A nanobody against a Parcubacteria RelE/StbE family toxin

The surface covered by this nanobody is mostly helical, with a hydrophobic patch bordered by acidic and basic side chains. It belongs to the target, a RelE/StbE family mRNA interferase toxin from a type II toxin-antitoxin system of the Parcubacteria group. All structures and binding effects described here came from prediction, and none from laboratory measurement.

Target sequence: MIAVHFKPTFVRQFKKLPSDLQDEVIEKIHEFKHSKNHKKLKVHKLRGALKNYYSFSIDYKNRIVFQYENNREVVFVYIGDHNIYR

Starting nanobody: QVQLVESGGGLVQAGGSLRLSCAASGILISISRMAWYRQDPGKQRALVARINLEDLIQYDDSVKGRFTISRDNAKNTVHLQMNSLKPEDTAVYYCNARVFKTRVDYWGQGTQVTVSS

Residues are numbered sequentially along each chain, without an antibody numbering scheme. At the start, the binder's CDR2 lay across target Phe6, on a strand, and the helical residues Val11, Phe14, Ile26 and Ile29. CDR1 and CDR3 supplied arginines to target Asp23 and Glu27. Every mutation below was made in the binder, on the running best.

Trial 1. Leu56→Ile with Ile57→Asp, both in CDR2, made the nanobody bind better in the prediction, and both were kept. Leu56 had touched target Phe6, Val11 and Phe14, whereas Ile56 retained only Phe14. Ile57 had grazed target Lys15, and Asp57 hydrogen-bonded to it through the backbone. Binder Gln58 gave up its bond to target Gln22 and settled against Lys15. An acid near that lysine may have helped, but neither mutation was tested alone.

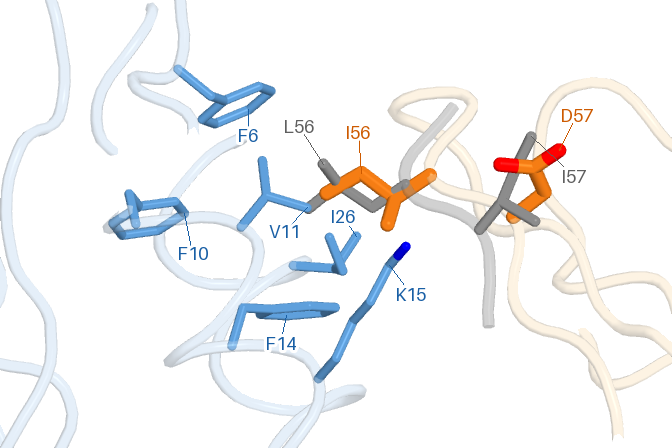
Leu56→Ile and Ile57→Asp near target Phe6, Val11, Phe14 and Lys15, with old side chains gray, new ones orange and target residues blue. In every panel, a dashed line is a polar contact in that particular model; a bond that most other predictions lack is treated as absent in the text.

Trial 2. The variant with Asn52→Leu and Glu54→His in CDR2 was predicted to bind far less strongly than the running best. Asn52 had rested on target Ile26, while Glu54 had touched Phe6 and Ile26, hydrogen-bonded to His30 and formed a salt bridge with Lys33. The variant could not be placed reliably on the target. Losing the acid is a plausible cause, though Leu52 may have contributed.

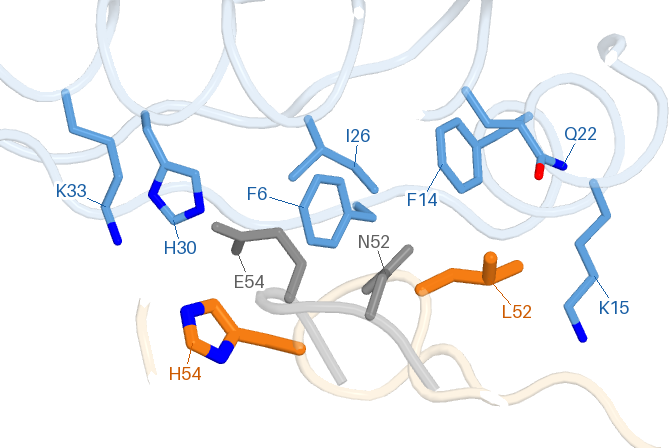
Asn52→Leu and Glu54→His with target Phe6, Ile26, His30 and Lys33.

Trial 3. Gln58→Glu in CDR2 looked like a downgrade in silico. The glutamate still lay against target Lys15 and added a hydrogen bond to Gln22, but binder Arg50 lost its bond to target Ser19, and binder Glu54 its bond to His30. The local gain apparently did not offset changes elsewhere.

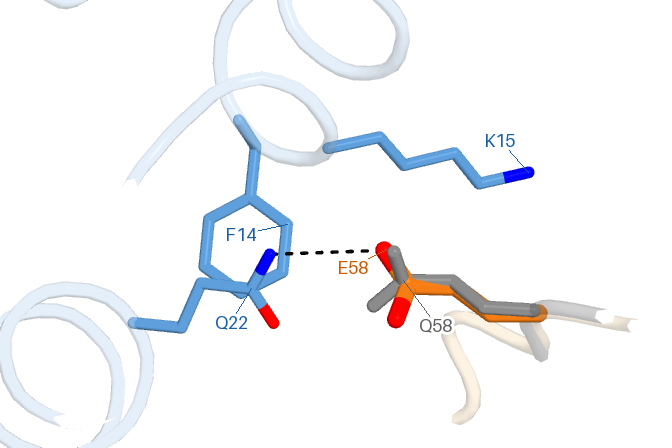
Gln58→Glu beside target Phe14, Lys15 and Gln22.

Trial 4. With Asp55→Gly, the binder was predicted to rank above the running best, and the glycine was carried forward. Neither residue had a steady target contact, and binder Glu54 lost its hydrogen bond to target His30, so the contacts do not explain the gain. Glycine may allow a more comfortable turn in CDR2.

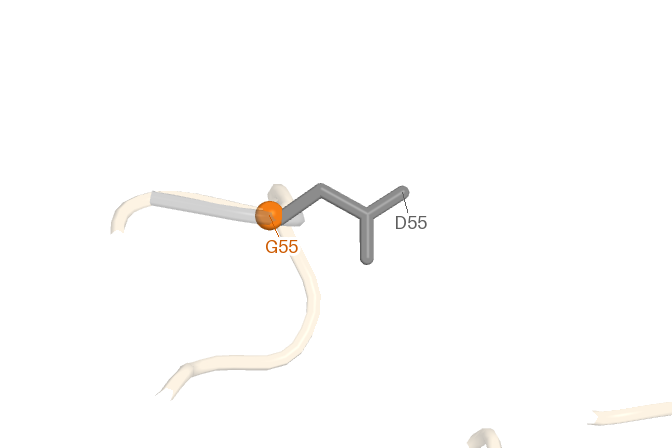
Asp55→Gly, with no target residue close enough to draw.

Trial 5. Glu54→Phe probably left the binder holding the target less tightly, according to the model. The ring kept the contacts with target Phe6 and Ile26 and also lay against Ile29 and Lys33, but could form no salt bridge with the lysine. Extra hydrophobic contact seemed a poor exchange for that charge pair.

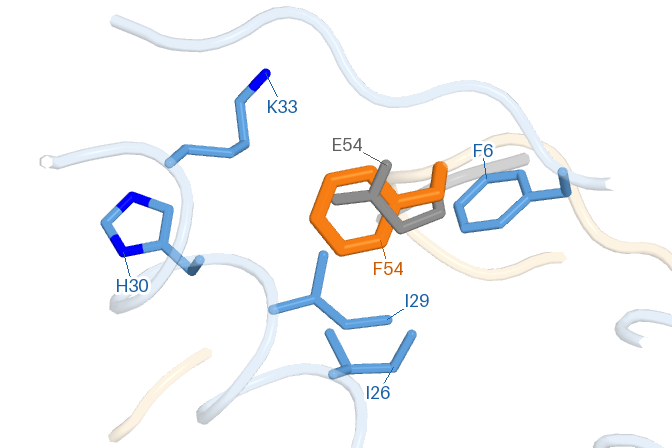
Glu54→Phe among target Phe6, Ile26, Ile29 and Lys33.

Trial 6. Leu53→Ile in CDR2 and Phe100→Leu in CDR3 together improved predicted binding, and both joined the running best. Their partners were unchanged: target Ile26 for position 53, and Ile26, Glu27 and His30 for position 100. The new shapes may have fitted the helix more snugly, but the credit cannot be divided between them.

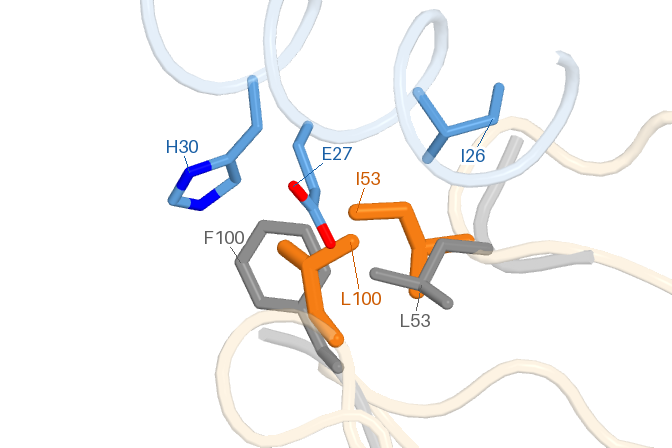
Leu53→Ile and Phe100→Leu against target Ile26, Glu27 and His30.

Trial 7. The Glu54→Trp variant was computed to bind far more weakly than the running best. Tryptophan touched the same target residues as glutamate, Phe6, Ile26 and Ile29, while giving up the salt bridge to Lys33. As with phenylalanine, the missing charge was the likely problem, perhaps compounded by bulk.

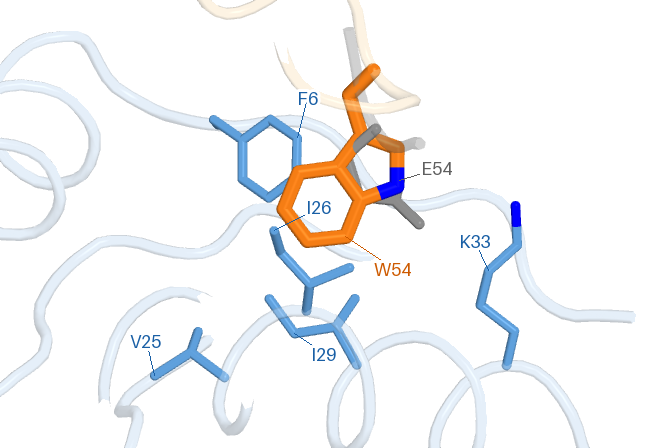
Glu54→Trp with target Phe6, Ile26, Ile29 and Lys33.

Trial 8. Ser32→Ile in CDR1 with Thr102→Ser in CDR3 came out as a large downgrade in silico. Neither position held a steady target contact before or after. Binder Leu100, however, lost target His30 and picked up Asp23, suggesting an indirect shift in how CDR3 sat on the helix.

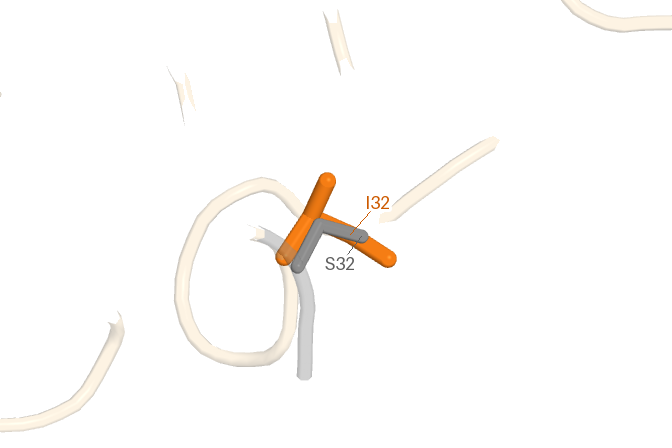
Ser32→Ile, with no target residue in drawing range.

Trial 9. With Val99→Phe in CDR3, the binder fell below the running best in predicted binding. Neither side chain engaged the target steadily, so the contacts offer no explanation. Position 99 lies between binder Arg98 and Leu100, both interface residues, and a large ring might disturb their support.

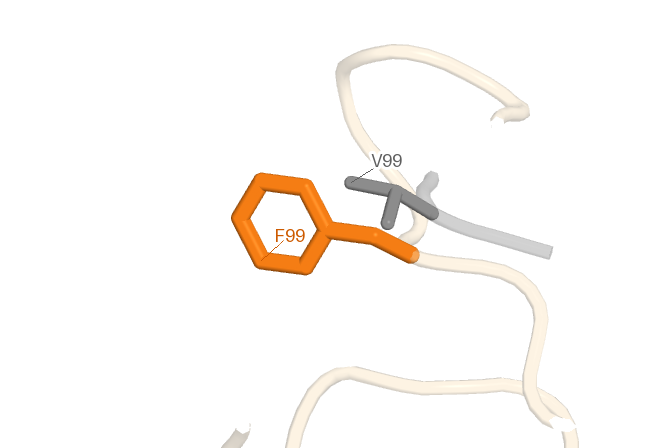
Val99→Phe, with no target residue near enough to show.

Trial 10. Val99→Phe combined with Thr102→Ser was expected to leave the binder less tightly bound. Both CDR3 positions remained without lasting target contacts. The result resembled that of Phe99 alone, so the serine offered no evident rescue.

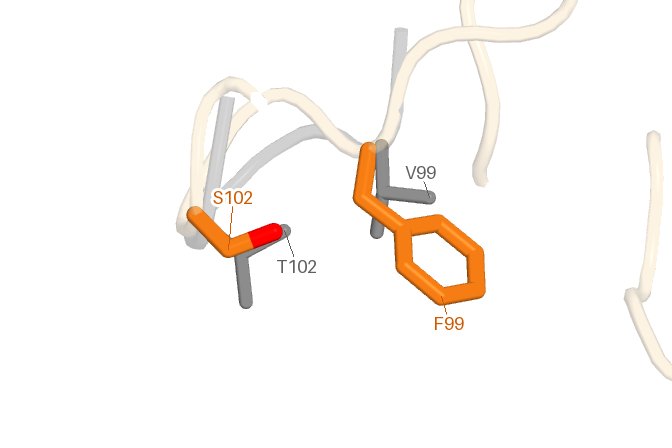
Val99→Phe and Thr102→Ser, with no target residue close enough to draw.

Trial 11. Thr102→Ser alone made little difference to predicted binding and was not kept. Position 102 still had no steady partner, although binder Lys101 gained a salt bridge to target Glu31. This neutral result pointed to Ser32→Ile as the likelier source of the large loss in trial 8.

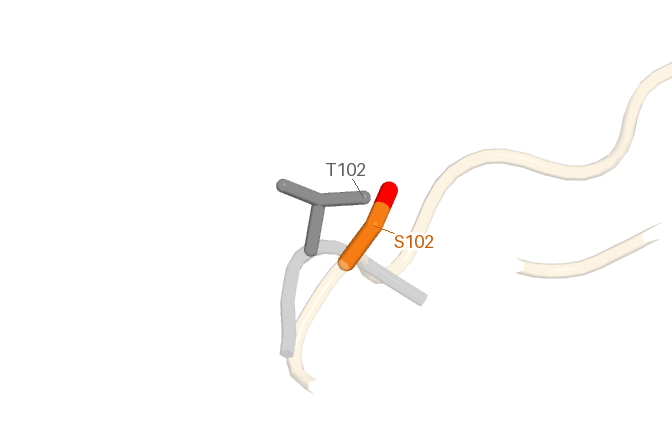
Thr102→Ser, with no target residue in drawing range.

Trial 12. The variant carrying Ser30→Ile in CDR1 and Leu100→Phe in CDR3 was modelled as binding far less strongly than the running best. Phe100 covered target Ile26, Glu27 and His30 just as leucine had, and position 30 had no steady contact in either form. The contacts left the loss unexplained.

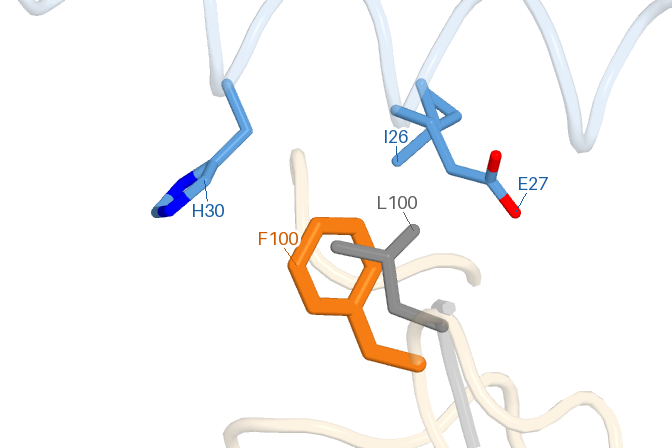
Leu100→Phe against target Ile26, Glu27 and His30.

Trial 13. Val99→Phe with Leu100→Phe looked like a downgrade by computation. Position 99 stayed out of steady contact, Phe100 kept target Glu27 and His30 but lost Ile26, and binder Arg33 lost its hydrogen bond to Ser19. Phe99 had been unfavorable alone, so Phe100 cannot be singled out. The milder loss than in trial 12 hinted that Ile30 had mattered there.

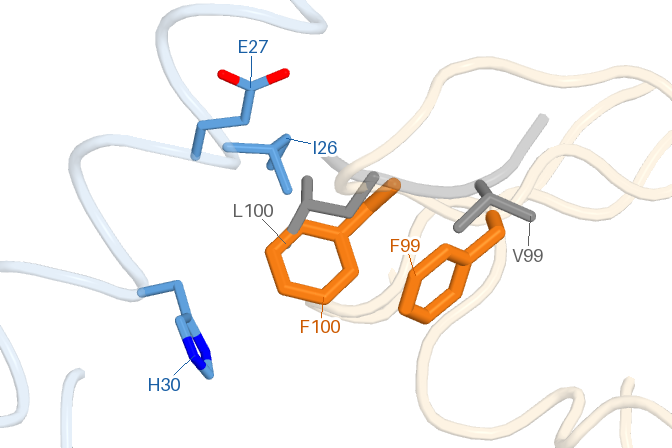
Val99→Phe and Leu100→Phe, with target Ile26, Glu27 and His30.

Trial 14. With Glu54→Asp in CDR2 and Arg103→Lys in CDR3, the binder was predicted to rank far below the running best. The original residues had formed salt bridges to target Lys33 and Glu27, respectively, and the variant had no convincing bound arrangement. Both charges were conserved, so the shorter reach of either replacement, or the loss of arginine's guanidinium group, may have been responsible.

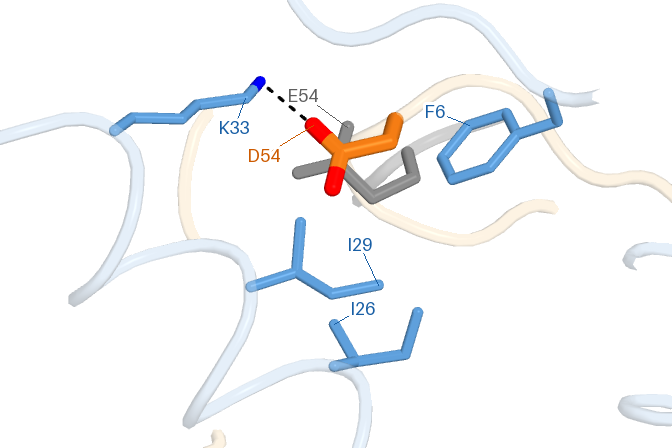
Glu54→Asp with target Phe6, Ile26, Ile29 and Lys33.

Trial 15. Arg33→Thr in CDR1 with Gln58→His in CDR2 probably loosened binding greatly, by the model's estimate. Arg33 had hydrogen-bonded to target Ser19 and paired with Asp23, which the short, neutral threonine only brushed. His58 lost the contact with target Lys15, and binder Arg50 lost Ser19. A new backbone hydrogen bond from binder Lys101 to target Glu27 apparently could not compensate.

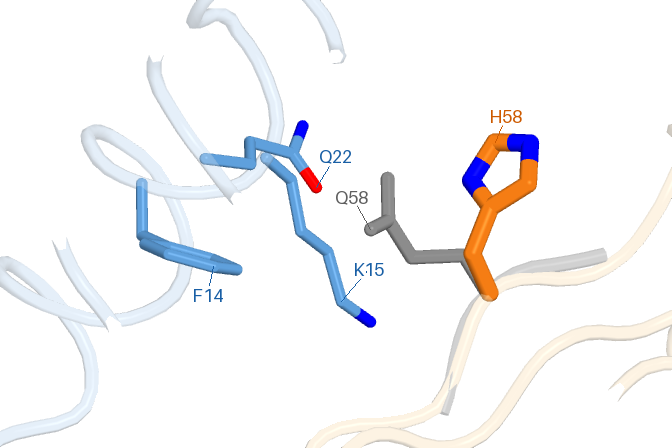
Gln58→His near target Phe14, Lys15 and Gln22.

Trial 16. Asp57→Leu with Leu100→Asn made predicted binding much worse. Leu57 kept the backbone bond to target Lys15. Asn100 traded leucine's packing against target Ile26, Glu27 and His30 for a hydrogen bond to Glu27, and binder Arg50 let go of Ser19 and Gln22. A small polar residue may cover this helix face poorly, though losing the acid at 57 could also have counted.

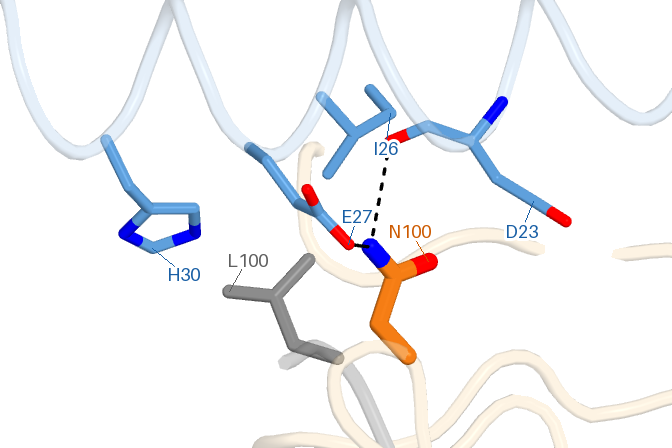
Leu100→Asn beside target Asp23, Ile26, Glu27 and His30.

Trial 17. The Asp57→Lys variant was predicted to bind less strongly than the running best. The hydrogen bond to target Lys15 survived, as a backbone interaction can when the side chain changes. The loss may therefore reflect electrostatics, with a positive charge replacing a negative one near the target's lysine.

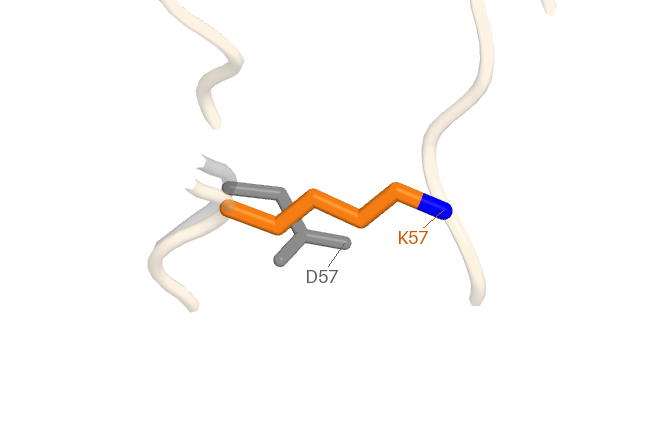
Asp57→Lys, with no target residue near enough to show.

Trial 18. Arg33→Ile in CDR1 with Arg50→Ile in CDR2 was a severe downgrade in silico. Between them, the arginines had hydrogen-bonded to target Ser19 and Gln22 and formed a salt bridge with Asp23. Isoleucine side chains can do neither, which probably explains why no dependable complex was predicted.

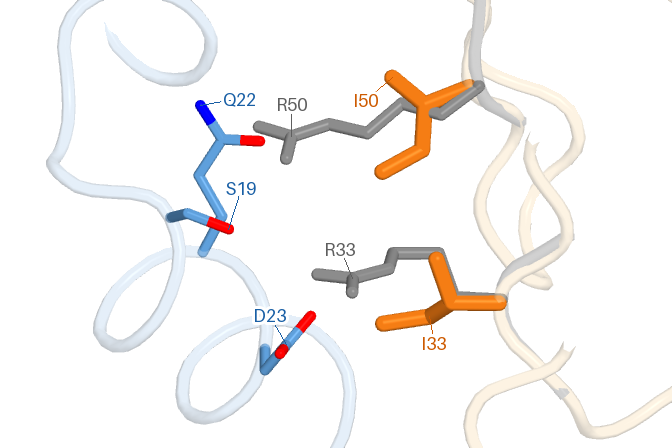
Arg33→Ile and Arg50→Ile, laid onto the earlier design's pose, with target Ser19, Gln22 and Asp23.

Trial 19. With Asp57→Ile and Arg98→Lys, the binder ranked far below the running best in predicted binding. Ile57 retained the backbone bond to target Lys15 but lacked the negative charge. In CDR3, Arg98 had bridged both target Asp20 and Asp23, whereas lysine reached only Asp23. Arginine's broad guanidinium group seems better suited to two acids, although either mutation could have contributed.

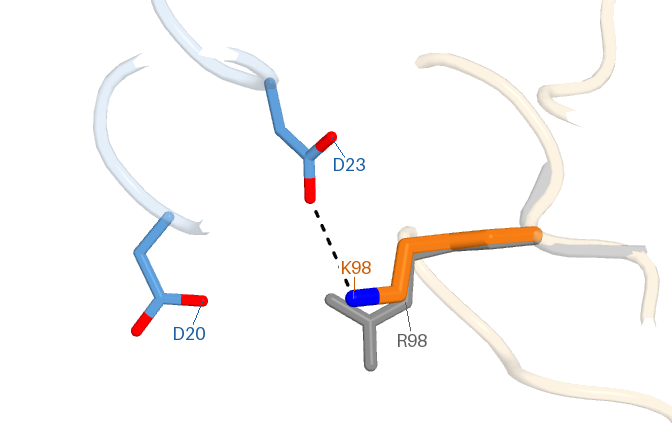
Arg98→Lys beside target Asp20 and Asp23.

The best design overall was the one from trial 6, carrying Leu53→Ile, Asp55→Gly, Leu56→Ile, Ile57→Asp and Phe100→Leu. It was predicted to bind far better than the starting nanobody, with a confidently modelled interface.

Final nanobody: QVQLVESGGGLVQAGGSLRLSCAASGILISISRMAWYRQDPGKQRALVARINIEGIDQYDDSVKGRFTISRDNAKNTVHLQMNSLKPEDTAVYYCNARVLKTRVDYWGQGTQVTVSS

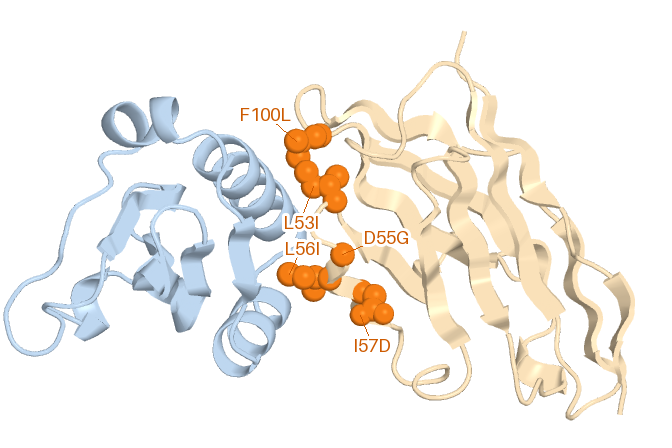
The final complex, with the target pale blue, the binder pale orange and side chains that differ from the start as orange spheres.

Against this target, the predictions favor matched charges around a modest hydrophobic core. Binder Arg33, Arg50, Arg98 and Arg103 served the polar stretch of target Ser19, Asp20, Gln22, Asp23 and Glu27. Every variant replacing one of these arginines fared much worse, though always with two mutations present. Position 54 favored glutamate, long enough to lie across target Phe6, Ile26 and Ile29 and pair with Lys33. Near target Lys15, the preferred residues were aspartate at 57 and glutamine at 58.

For the core, the predictions favor binder Asn52, Ile53 and Leu100 over target Ile26, and Ile56 against Phe14, with glycine at 55 in the loop. They argue against aromatics at 54 or 99, a positive charge at 57, shortened salt-bridge partners and, more tentatively, isoleucine at 30 or 32, even though those two binder positions made no steady contact with the target.